User: The target is a bacterial DM13 domain-containing protein.

Target sequence: MNCKTILASLTALVIAATSSIAQDSHKSGPFQGPKANKGSVTHTTQDGKSTLTLSDDFVPPQTPDPHWQVVDSNGKTYLLDRLMTKSQKVKKSIVVPEYVPDIAKVQIWCAFAETNLGEAAFDHPVK

Starting nanobody sequence: EVQLVESGGGVVQPGGSLRLSCAASGFTFSDRSVYWYRQAAGIERELIASIFVDGYTLYVDSVKGRFTISRDNSENTMYLQMNSLRAEDTGLYYCAALDTESVRFNEEDLYWGQGTLVTVSS

Co-folded model of the target and the binder:
Amino acid sequence: MNCKTILASLTALVIAATSSIAQDSHKSGPFQGPKANKGSVTHTTQDGKSTLTLSDDFVPPQTPDPHWQVVDSNGKTYLLDRLMTKSQKVKKSIVVPEYVPDIAKVQIWCAFAETNLGEAAFDHPVK
Amino acid sequence: EVQLVESGGGVVQPGGSLRLSCAASGFTFSDRSVYWYRQAAGIERELIASIFVDGYTLYVDSVKGRFTISRDNSENTMYLQMNSLRAEDTGLYYCAALDTESVRFNEEDLYWGQGTLVTVSS
């Protein structure tokens, strides 16, 4: 009469194995620095594609030639795209190159003066 | 009318010093970010030093530690102190200021002086 009990348990175990890997999103602390000190950055990973996006309250510095720059968990820096378009608009979002292994901080870098204008740190390195 | 007038250029030996001045008229100098550019023969002008309204300064790497930008708002004047001069520092030195209330750096919005010549030769 009742010979159908044990097989249901095996099905529940398979469901737990499939659940976790599609997308991460992490927000940094606020920018701190002499010329880039407002707003934050959000890191999003989807299918191995790493994107950084500035918050709407980010204020770009009035300095020449600002760039996106990232610092990995080992302290290595990676100079990335110009922050400003030719039309003087903020490039609010960039794709992080695959050779960047993780990101501990995002910096606004003055390539003219080779100096950090301000940075936003993640609580833990993001990938 | 906005005017910027550079002075203090001249001939100096390598290792020497010069102090350039930029006198401004026709606007409130203290409300503007101000810049020094230089132009060597046959090359486009290059930005070498910046001073902002809050007094923050930036320098291109080739002049860091040798050049100092400053301003005296009471005299409506900006300065460039140039120490440890090298032959590659030879060129025309221009003062520039932002045209407007612009909150962003843009070379198309600069007012320019006429330039002052610096020659570093042995």
């Amino acid at each position: 009469m009742n010979c159908k009990t044990i097989l249901a348990s095996l099905t529940a175990l398979v469901i737990a194995a499939t659940s976790s890997i599609a997308q991460d999103s992490h927000k940094s602390g606020p920018f701190q620095g002499p010329k880039a000190n407002k707003g934050s950055v959000t890191h999003t990973t989807q299918d191995g594609k790493s994107t950084l996006t500035l918050s709407d309250d980010f204020v770009p510095p009035q300095t020449p030639d600002p760039h996106w720059q990232v610092v990995d968990s080992n302290g290595k820096t990676y100079l990335l795209d110009r922050l400003m378009t030719k039309s003087q608009k903020v490039k609010k979002s960039i794709v992080v190159p695959e050779y960047v292994p993780d990101i501990a901080k995002v910096q606004i870098w003055c390539a003219f003066a080779e100096t950090n204008l301000g940075e936003a740190a993640f609580d833990h390195p993001v990938k | 009318e906005v005017q910027l007038v550079e002075s203090g250029g001249g001939v100096v030996q390598p290792g020497g010093s010069l102090r350039l001045s930029c006198a401004a008229s026709g606007f409130t100098f203290s409300d503007r970010s101000v810049y020094w550019y230089r132009q060597a023969a046959g090359i486009e002008r290059e930005l070498i030093a910046s001073i902002f309204v809050d007094g923050y300064t930036l320098y291109v790497d080739s002049v860091k530690g040798r050049f100092t930008i400053s301003r005296d708002n009471s005299e409506n004047t900006m300065y460039l102190q140039m120490n440890s001069l090298r032959a590659e520092d030879t060129g025309l030195y221009y003062c520039a200021a932002l045209d407007t209330e612009s909150v962003r750096f843009n070379e198309e919005d600069l007012y320019w002086g006429q330039g002052t010549l610096v020659t570093v030769s042995s």

Reply: None of these binders has been made or tested, so all structures and binding effects are predictions.

User: With each chain numbered sequentially, what does the binder swap D54W do?

Reply: Asp54 in CDR2 forms a salt bridge with the target's Lys35. The variant comes out far behind the start in the prediction, and has no reliable placement on the target. Tryptophan removes the charge and adds bulk, either of which could be responsible. The start remains the parent sequence.

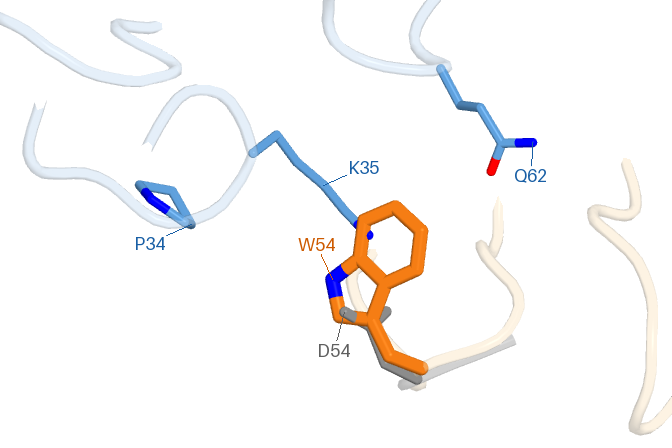
D54W is overlaid on the earlier pose, with the old side chain gray, the new one orange, and target Pro34, Lys35 and Gln62 blue. Here and below, any dashes link polar atoms that lie close in one sampled model; the discussion ignores those that don't recur across predictions.

User: What about R104Y in CDR3?

Reply: Arg104 rests against target Met84 and hydrogen-bonds to the backbone of Gln88. Tyrosine is superior by the score, and this variant becomes the parent sequence. The hydrogen bond goes, but the ring lies against target Pro60, Met84, Gln88 and Val90. This largely nonpolar patch probably suits an aromatic ring better than a charged group.

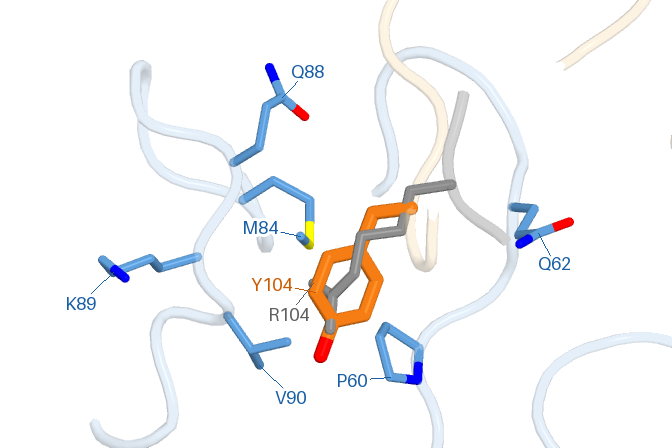
R104Y is shown with target Pro60, Met84, Gln88 and Val90.

User: And the same swap in CDR1, R32Y?

Reply: Arg32 has no consistent contact with the target. The variant comes out ahead in the prediction, so Tyr32 is carried forward. It makes no consistent contact either, and binder Val103 loses its backbone hydrogen bond to target Gln62. The contacts do not explain the gain.

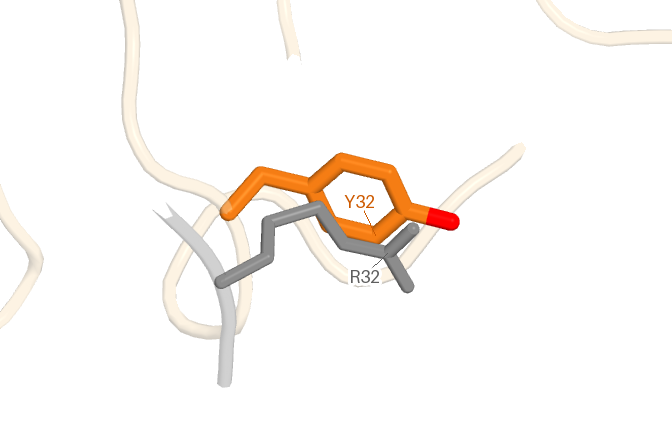
R32Y is shown with no target residue near enough to draw.

User: How do F52M and L58W fare together?

Reply: In CDR2, Phe52 lies against target Lys35 and Thr63, and Leu58 against target Thr63, Phe112 and Ala113. By the score the pair is far inferior, and it is dropped. No dependable bound arrangement emerges. Tryptophan may be too large for the leucine's space, though its effect cannot be separated from the methionine's.

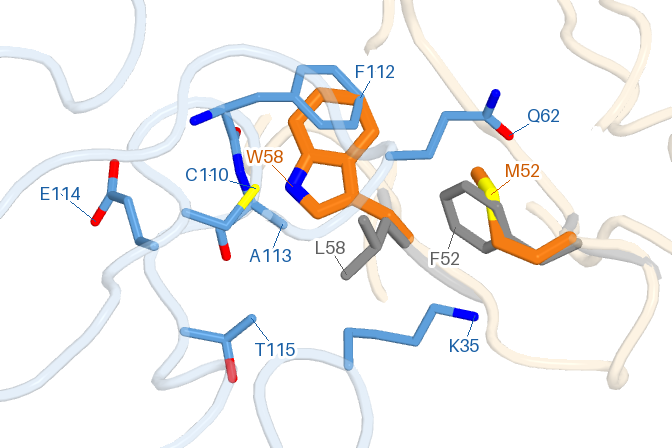
F52M and L58W are overlaid on the earlier pose near target Lys35, Gln62, Phe112 and Ala113.

User: What happens with F52L and Y104M?

Reply: Phe52 meets target Lys35 and Thr63, while Tyr104 in this parent sequence meets target Met84 and Gln88. The prediction is about level, and the parent sequence stays. Leu52 only grazes target Lys35, Gln62 and Thr63, and Met104 keeps target Met84. Both replacements are hydrophobic, which may be why the sparser contact is tolerated.

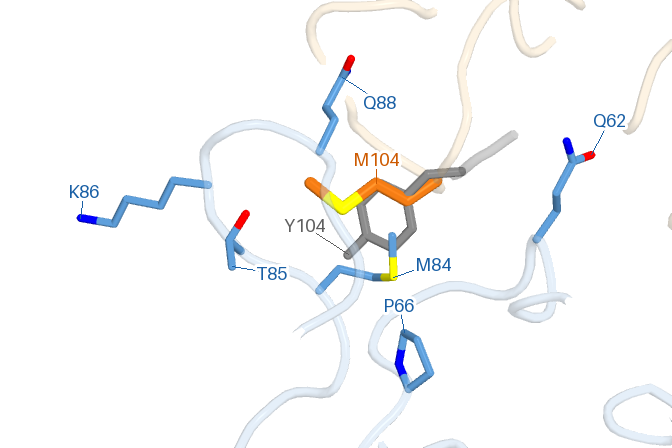
Y104M is shown with target Gln62, Pro66, Met84 and Gln88.

User: Suppose F52L is paired with S102D instead?

Reply: Phe52 again starts against target Lys35 and Thr63, and Ser102 in CDR3 has a backbone hydrogen bond to target Gln62. This combination comes out ahead in the prediction, and both swaps enter the parent sequence. Leu52 leans on target Lys35, while Asp102 has no lasting contact. Binder Leu58 now reaches target Cys110, and binder Val103 regains its backbone bond to Gln62. The loops may settle more favorably, but neither swap can take the credit alone.

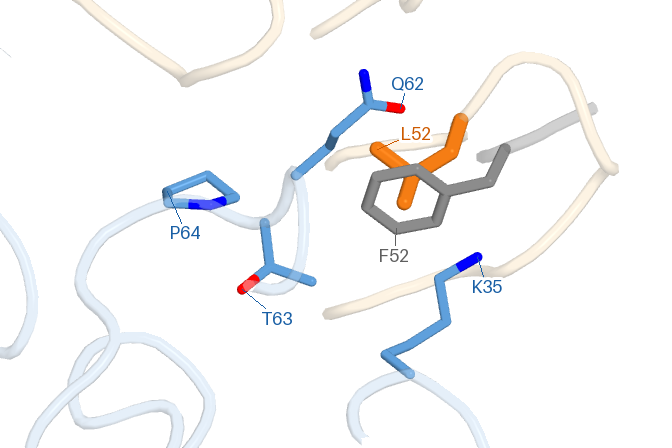
F52L is shown with target Lys35, Gln62, Thr63 and Pro64.

User: What do D54P and Y59L do in CDR2?

Reply: Asp54 pairs with target Lys35, and Tyr59 just brushes target Phe112 and Ala113. The variant falls far behind in the prediction and is set aside. Its position on the target is uncertain. Proline removes the salt bridge and constrains the backbone, a plausible cause given the D54W result, although Leu59 could contribute.

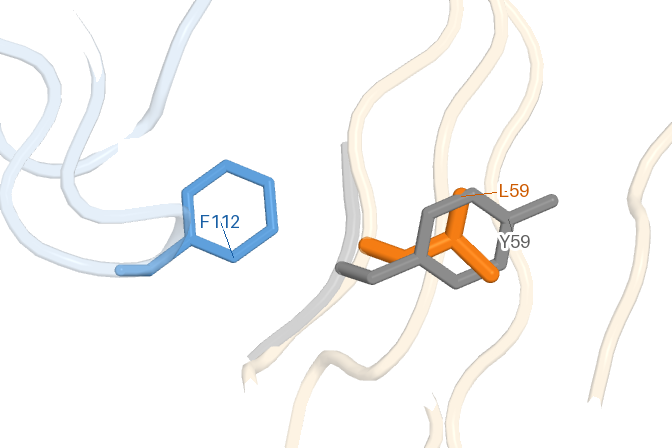
Y59L is shown beside target Phe112.

User: How about Y56F with L58A?

Reply: Tyr56 in CDR2 covers target Pro34 and Lys35, and Leu58 sits among target Thr63, Cys110, Phe112 and Ala113. The result is far inferior by the score, so neither swap stays. Phe56 keeps the tyrosine's partners and adds target Thr63 and Leu117, but Ala58 reaches only Phe112. Lost hydrophobic packing at 58 is a likely cost, though the missing hydroxyl at 56 may also matter.

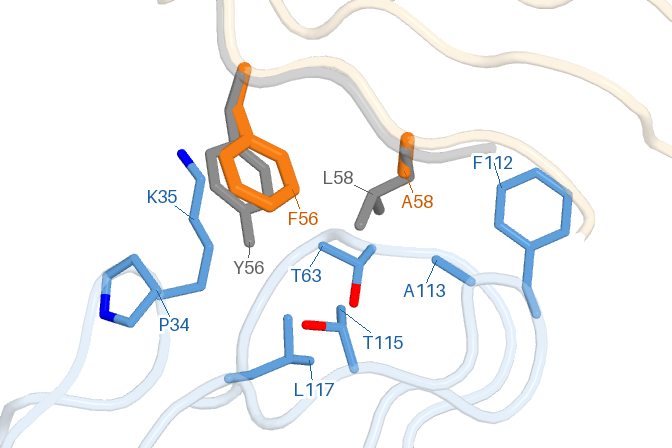
Y56F and L58A are shown with target Pro34, Lys35, Thr63, Phe112 and Leu117.

User: What comes of T100M and N106T in CDR3?

Reply: Thr100 lightly touches target Gln62, and Asn106 rests on target Gln88. The prediction puts this variant far behind, leaving the parent sequence unchanged. Met100 gains a backbone hydrogen bond to Gln62, while Thr106 loses steady contact. Binder Val103 gives up its bond to Gln62 and, along with binder Phe105, meets target Met84. Binder Tyr104 leaves target Pro60 and Met84 for Pro64. The loop seems to rearrange, pulling the tyrosine off its patch.

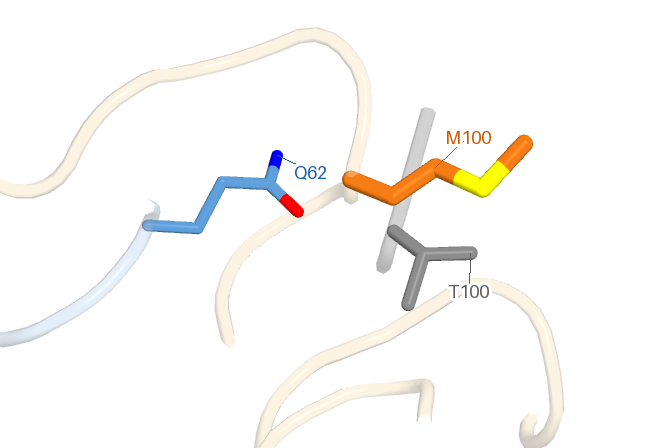
T100M is shown beside target Gln62.

User: And Y104S together with F105P?

Reply: Tyr104 contacts target Pro60 and Met84, and its neighbor Phe105 contacts target Pro64. This pair is inferior by the score and is not kept. Pro105 still meets Pro64, but Ser104 only skims target Thr63, Pro66, Met84 and Gln88. Target Gln62 gains contact with binder Leu52 and loses its bond to binder Val103. Removing both aromatic rings probably leaves less nonpolar surface buried.

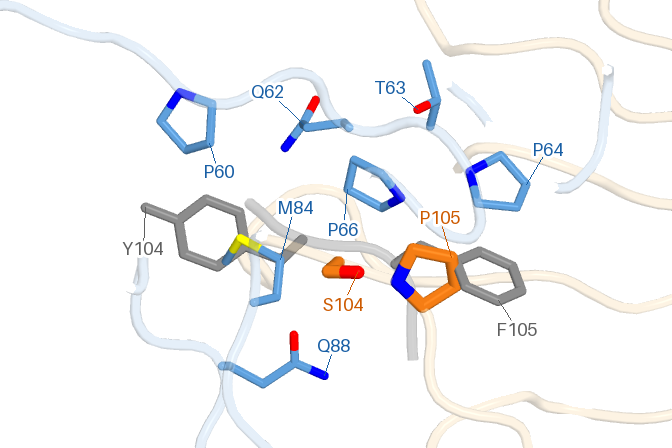
Y104S and F105P are shown with target Pro60, Pro64, Met84 and Gln88.

User: What does Y104R do alone?

Reply: Tyr104 starts on target Pro60 and Met84. Going back to arginine comes out behind in the prediction, so tyrosine stays. Arg104 touches target Met84 and Gln88 and hydrogen-bonds to the Gln88 backbone, while binder Asp102 gains a backbone bond to target Gln62. These bonds apparently do not make up for a ring that reaches Pro60.

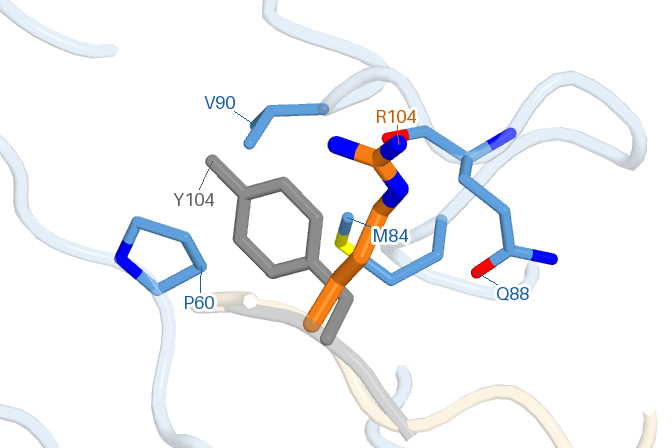
Y104R is shown with target Pro60, Met84, Gln88 and Val90.

User: What is the effect of Y59A?

Reply: Tyr59 makes only glancing contact with target Phe112 and Ala113. The score is essentially unchanged, and the parent sequence is retained. Ala59 brushes the same residues, suggesting that this ring adds little to the interface. That also points toward Pro54 as the trouble in the D54P and Y59L pair.

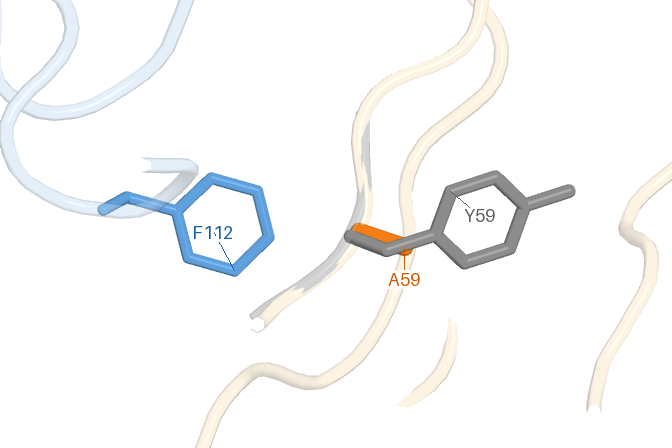
Y59A is shown beside target Phe112.

User: How does V34M with S50V compare?

Reply: Val34 in CDR1 has no regular target contact, and Ser50 in CDR2 scarcely reaches target Pro64 and Phe112. Superior by the score, this variant becomes the parent sequence. Val50 sits against both of those target residues, while Met34 stays off the interface. A branched nonpolar side chain plausibly suits their rings better than a hydroxyl does, though Met34 could help indirectly.

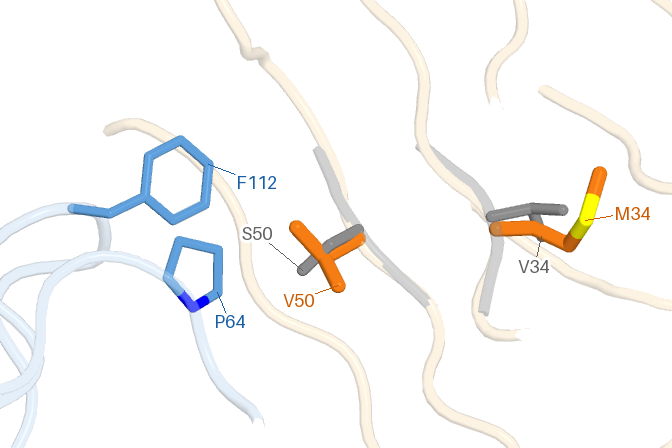
S50V and V34M are shown with target Pro64 and Phe112.

User: What about L58V and V103I?

Reply: Leu58 contacts target Thr63, Cys110, Phe112 and Ala113, and Val103 in CDR3 now only grazes target Gln62. The pair comes out behind in the prediction and is discarded. Val58 loses Cys110, Ile103 still only grazes Gln62, and binder Tyr56 adds target Thr63 and Leu117. Valine may be too short at 58, although the swap at 103 cannot be ruled out.

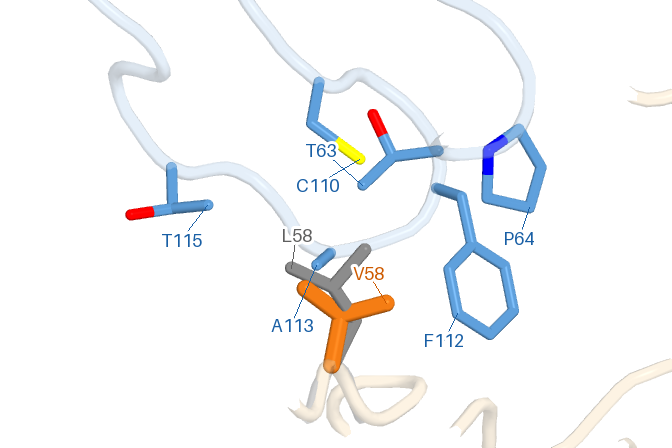
L58V is shown with target Thr63, Cys110, Phe112 and Ala113.

User: And Y35G combined with L58W?

Reply: Tyr35 in CDR1 has a faint contact with target Pro64, while Leu58 fills the space by target Thr63, Cys110, Phe112 and Ala113. The variant is inferior by a wide margin in the score and is not adopted. It cannot be placed reliably on the target. Crowding by Trp58 would fit both variants that carry it, but Gly35 may also undermine the binder's own structure.

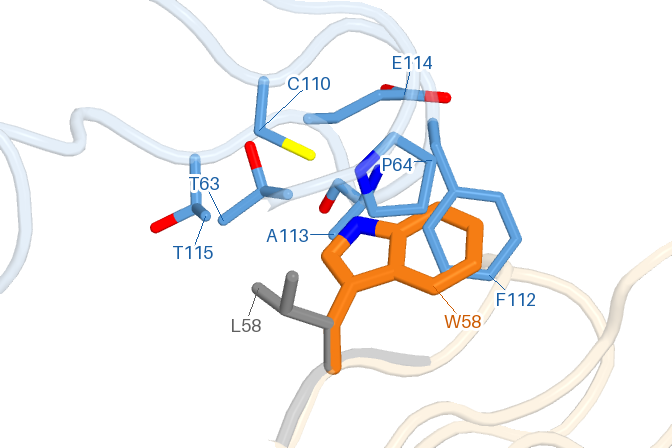
L58W is overlaid on the earlier pose near target Thr63, Pro64, Cys110 and Phe112.

User: What follows from V50S and N106S?

Reply: Val50 presses against target Pro64 and Phe112, and Asn106 against target Gln88. In the prediction this variant comes out behind, so the parent sequence holds. Ser106 keeps the Gln88 contact, whereas Ser50 hardly reaches the valine's partners. That supports a nonpolar residue at 50, though again the position is not changed alone.

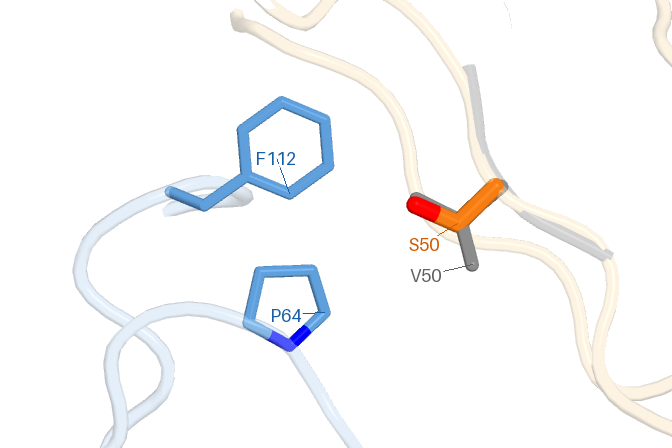
V50S is shown with target Pro64 and Phe112.

User: How do L52N and Y104R fare?

Reply: Leu52 lies along target Lys35, and Tyr104 here meets target Pro60, Gln62 and Met84. By the score the variant is inferior, and neither swap is kept. Asn52 hydrogen-bonds to Lys35, while Arg104 touches target Met84 and Gln88 and bonds to the latter's backbone. Target Gln62 gains hydrogen bonds with binder Ser33 and Asp102 but loses its bond with binder Thr100, and binder Tyr56 reaches target Leu117. Since Y104R is costly alone, it may account for the result, leaving the effect of Asn52 unclear.

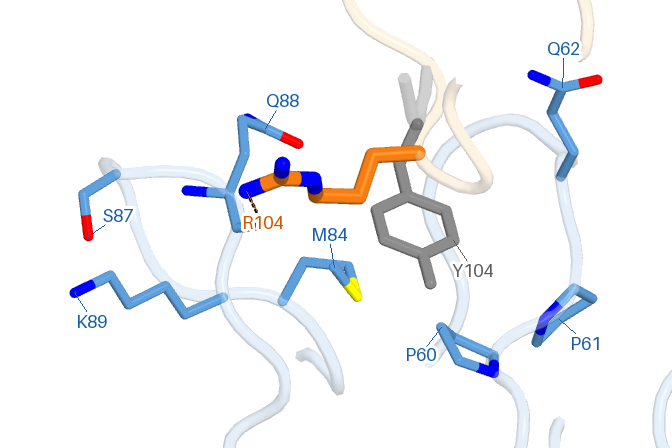
Y104R is shown with target Pro60, Gln62, Met84 and Gln88.

User: Which design is best overall, and what does this target want from a binder?

Reply: The best carries R32Y, V34M, S50V, F52L, S102D and R104Y. It comes out far ahead of the start in the prediction, with a confidently modelled interface.

Final sequence: EVQLVESGGGVVQPGGSLRLSCAASGFTFSDYSMYWYRQAAGIERELIAVILVDGYTLYVDSVKGRFTISRDNSENTMYLQMNSLRAEDTGLYYCAALDTEDVYFNEEDLYWGQGTLVTVSS

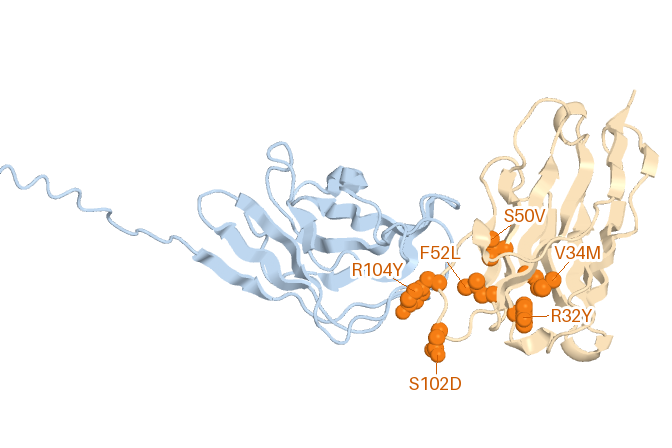
The final complex is shown with the target pale blue, the binder pale orange, and side chains that differ from the start as orange spheres.

The predictions favor nonpolar side chains of moderate size around the target's Pro64 and Phe112. Binder Val50 and Leu58 supply them, alongside framework Leu47 and Val60, which are not varied. Leucine appears to be the best size tried at 58: variants with alanine, valine or tryptophan all fall behind, though each carries another swap.

At the target's Lys35, they favor keeping the negative charge of binder Asp54, flanked by Tyr56 and a hydrophobic residue such as leucine at 52. In CDR3 they prefer tyrosine to arginine at 104, against target Pro60 and Met84. The best design also keeps binder Phe105 on target Pro64 and binder Asn106 on target Gln88, with backbone-mediated hydrogen bonds joining binder Thr100 to target Gln62 and binder Lys64 to target Ala113. Binder Tyr32 is favored for reasons the contacts do not show, while position 59 tolerates alanine.

The predictions argue against giving up the binder's salt bridge at 54, shrinking or enlarging Leu58, shifting Tyr104 off its patch, or trading that ring's packing for extra hydrogen bonds.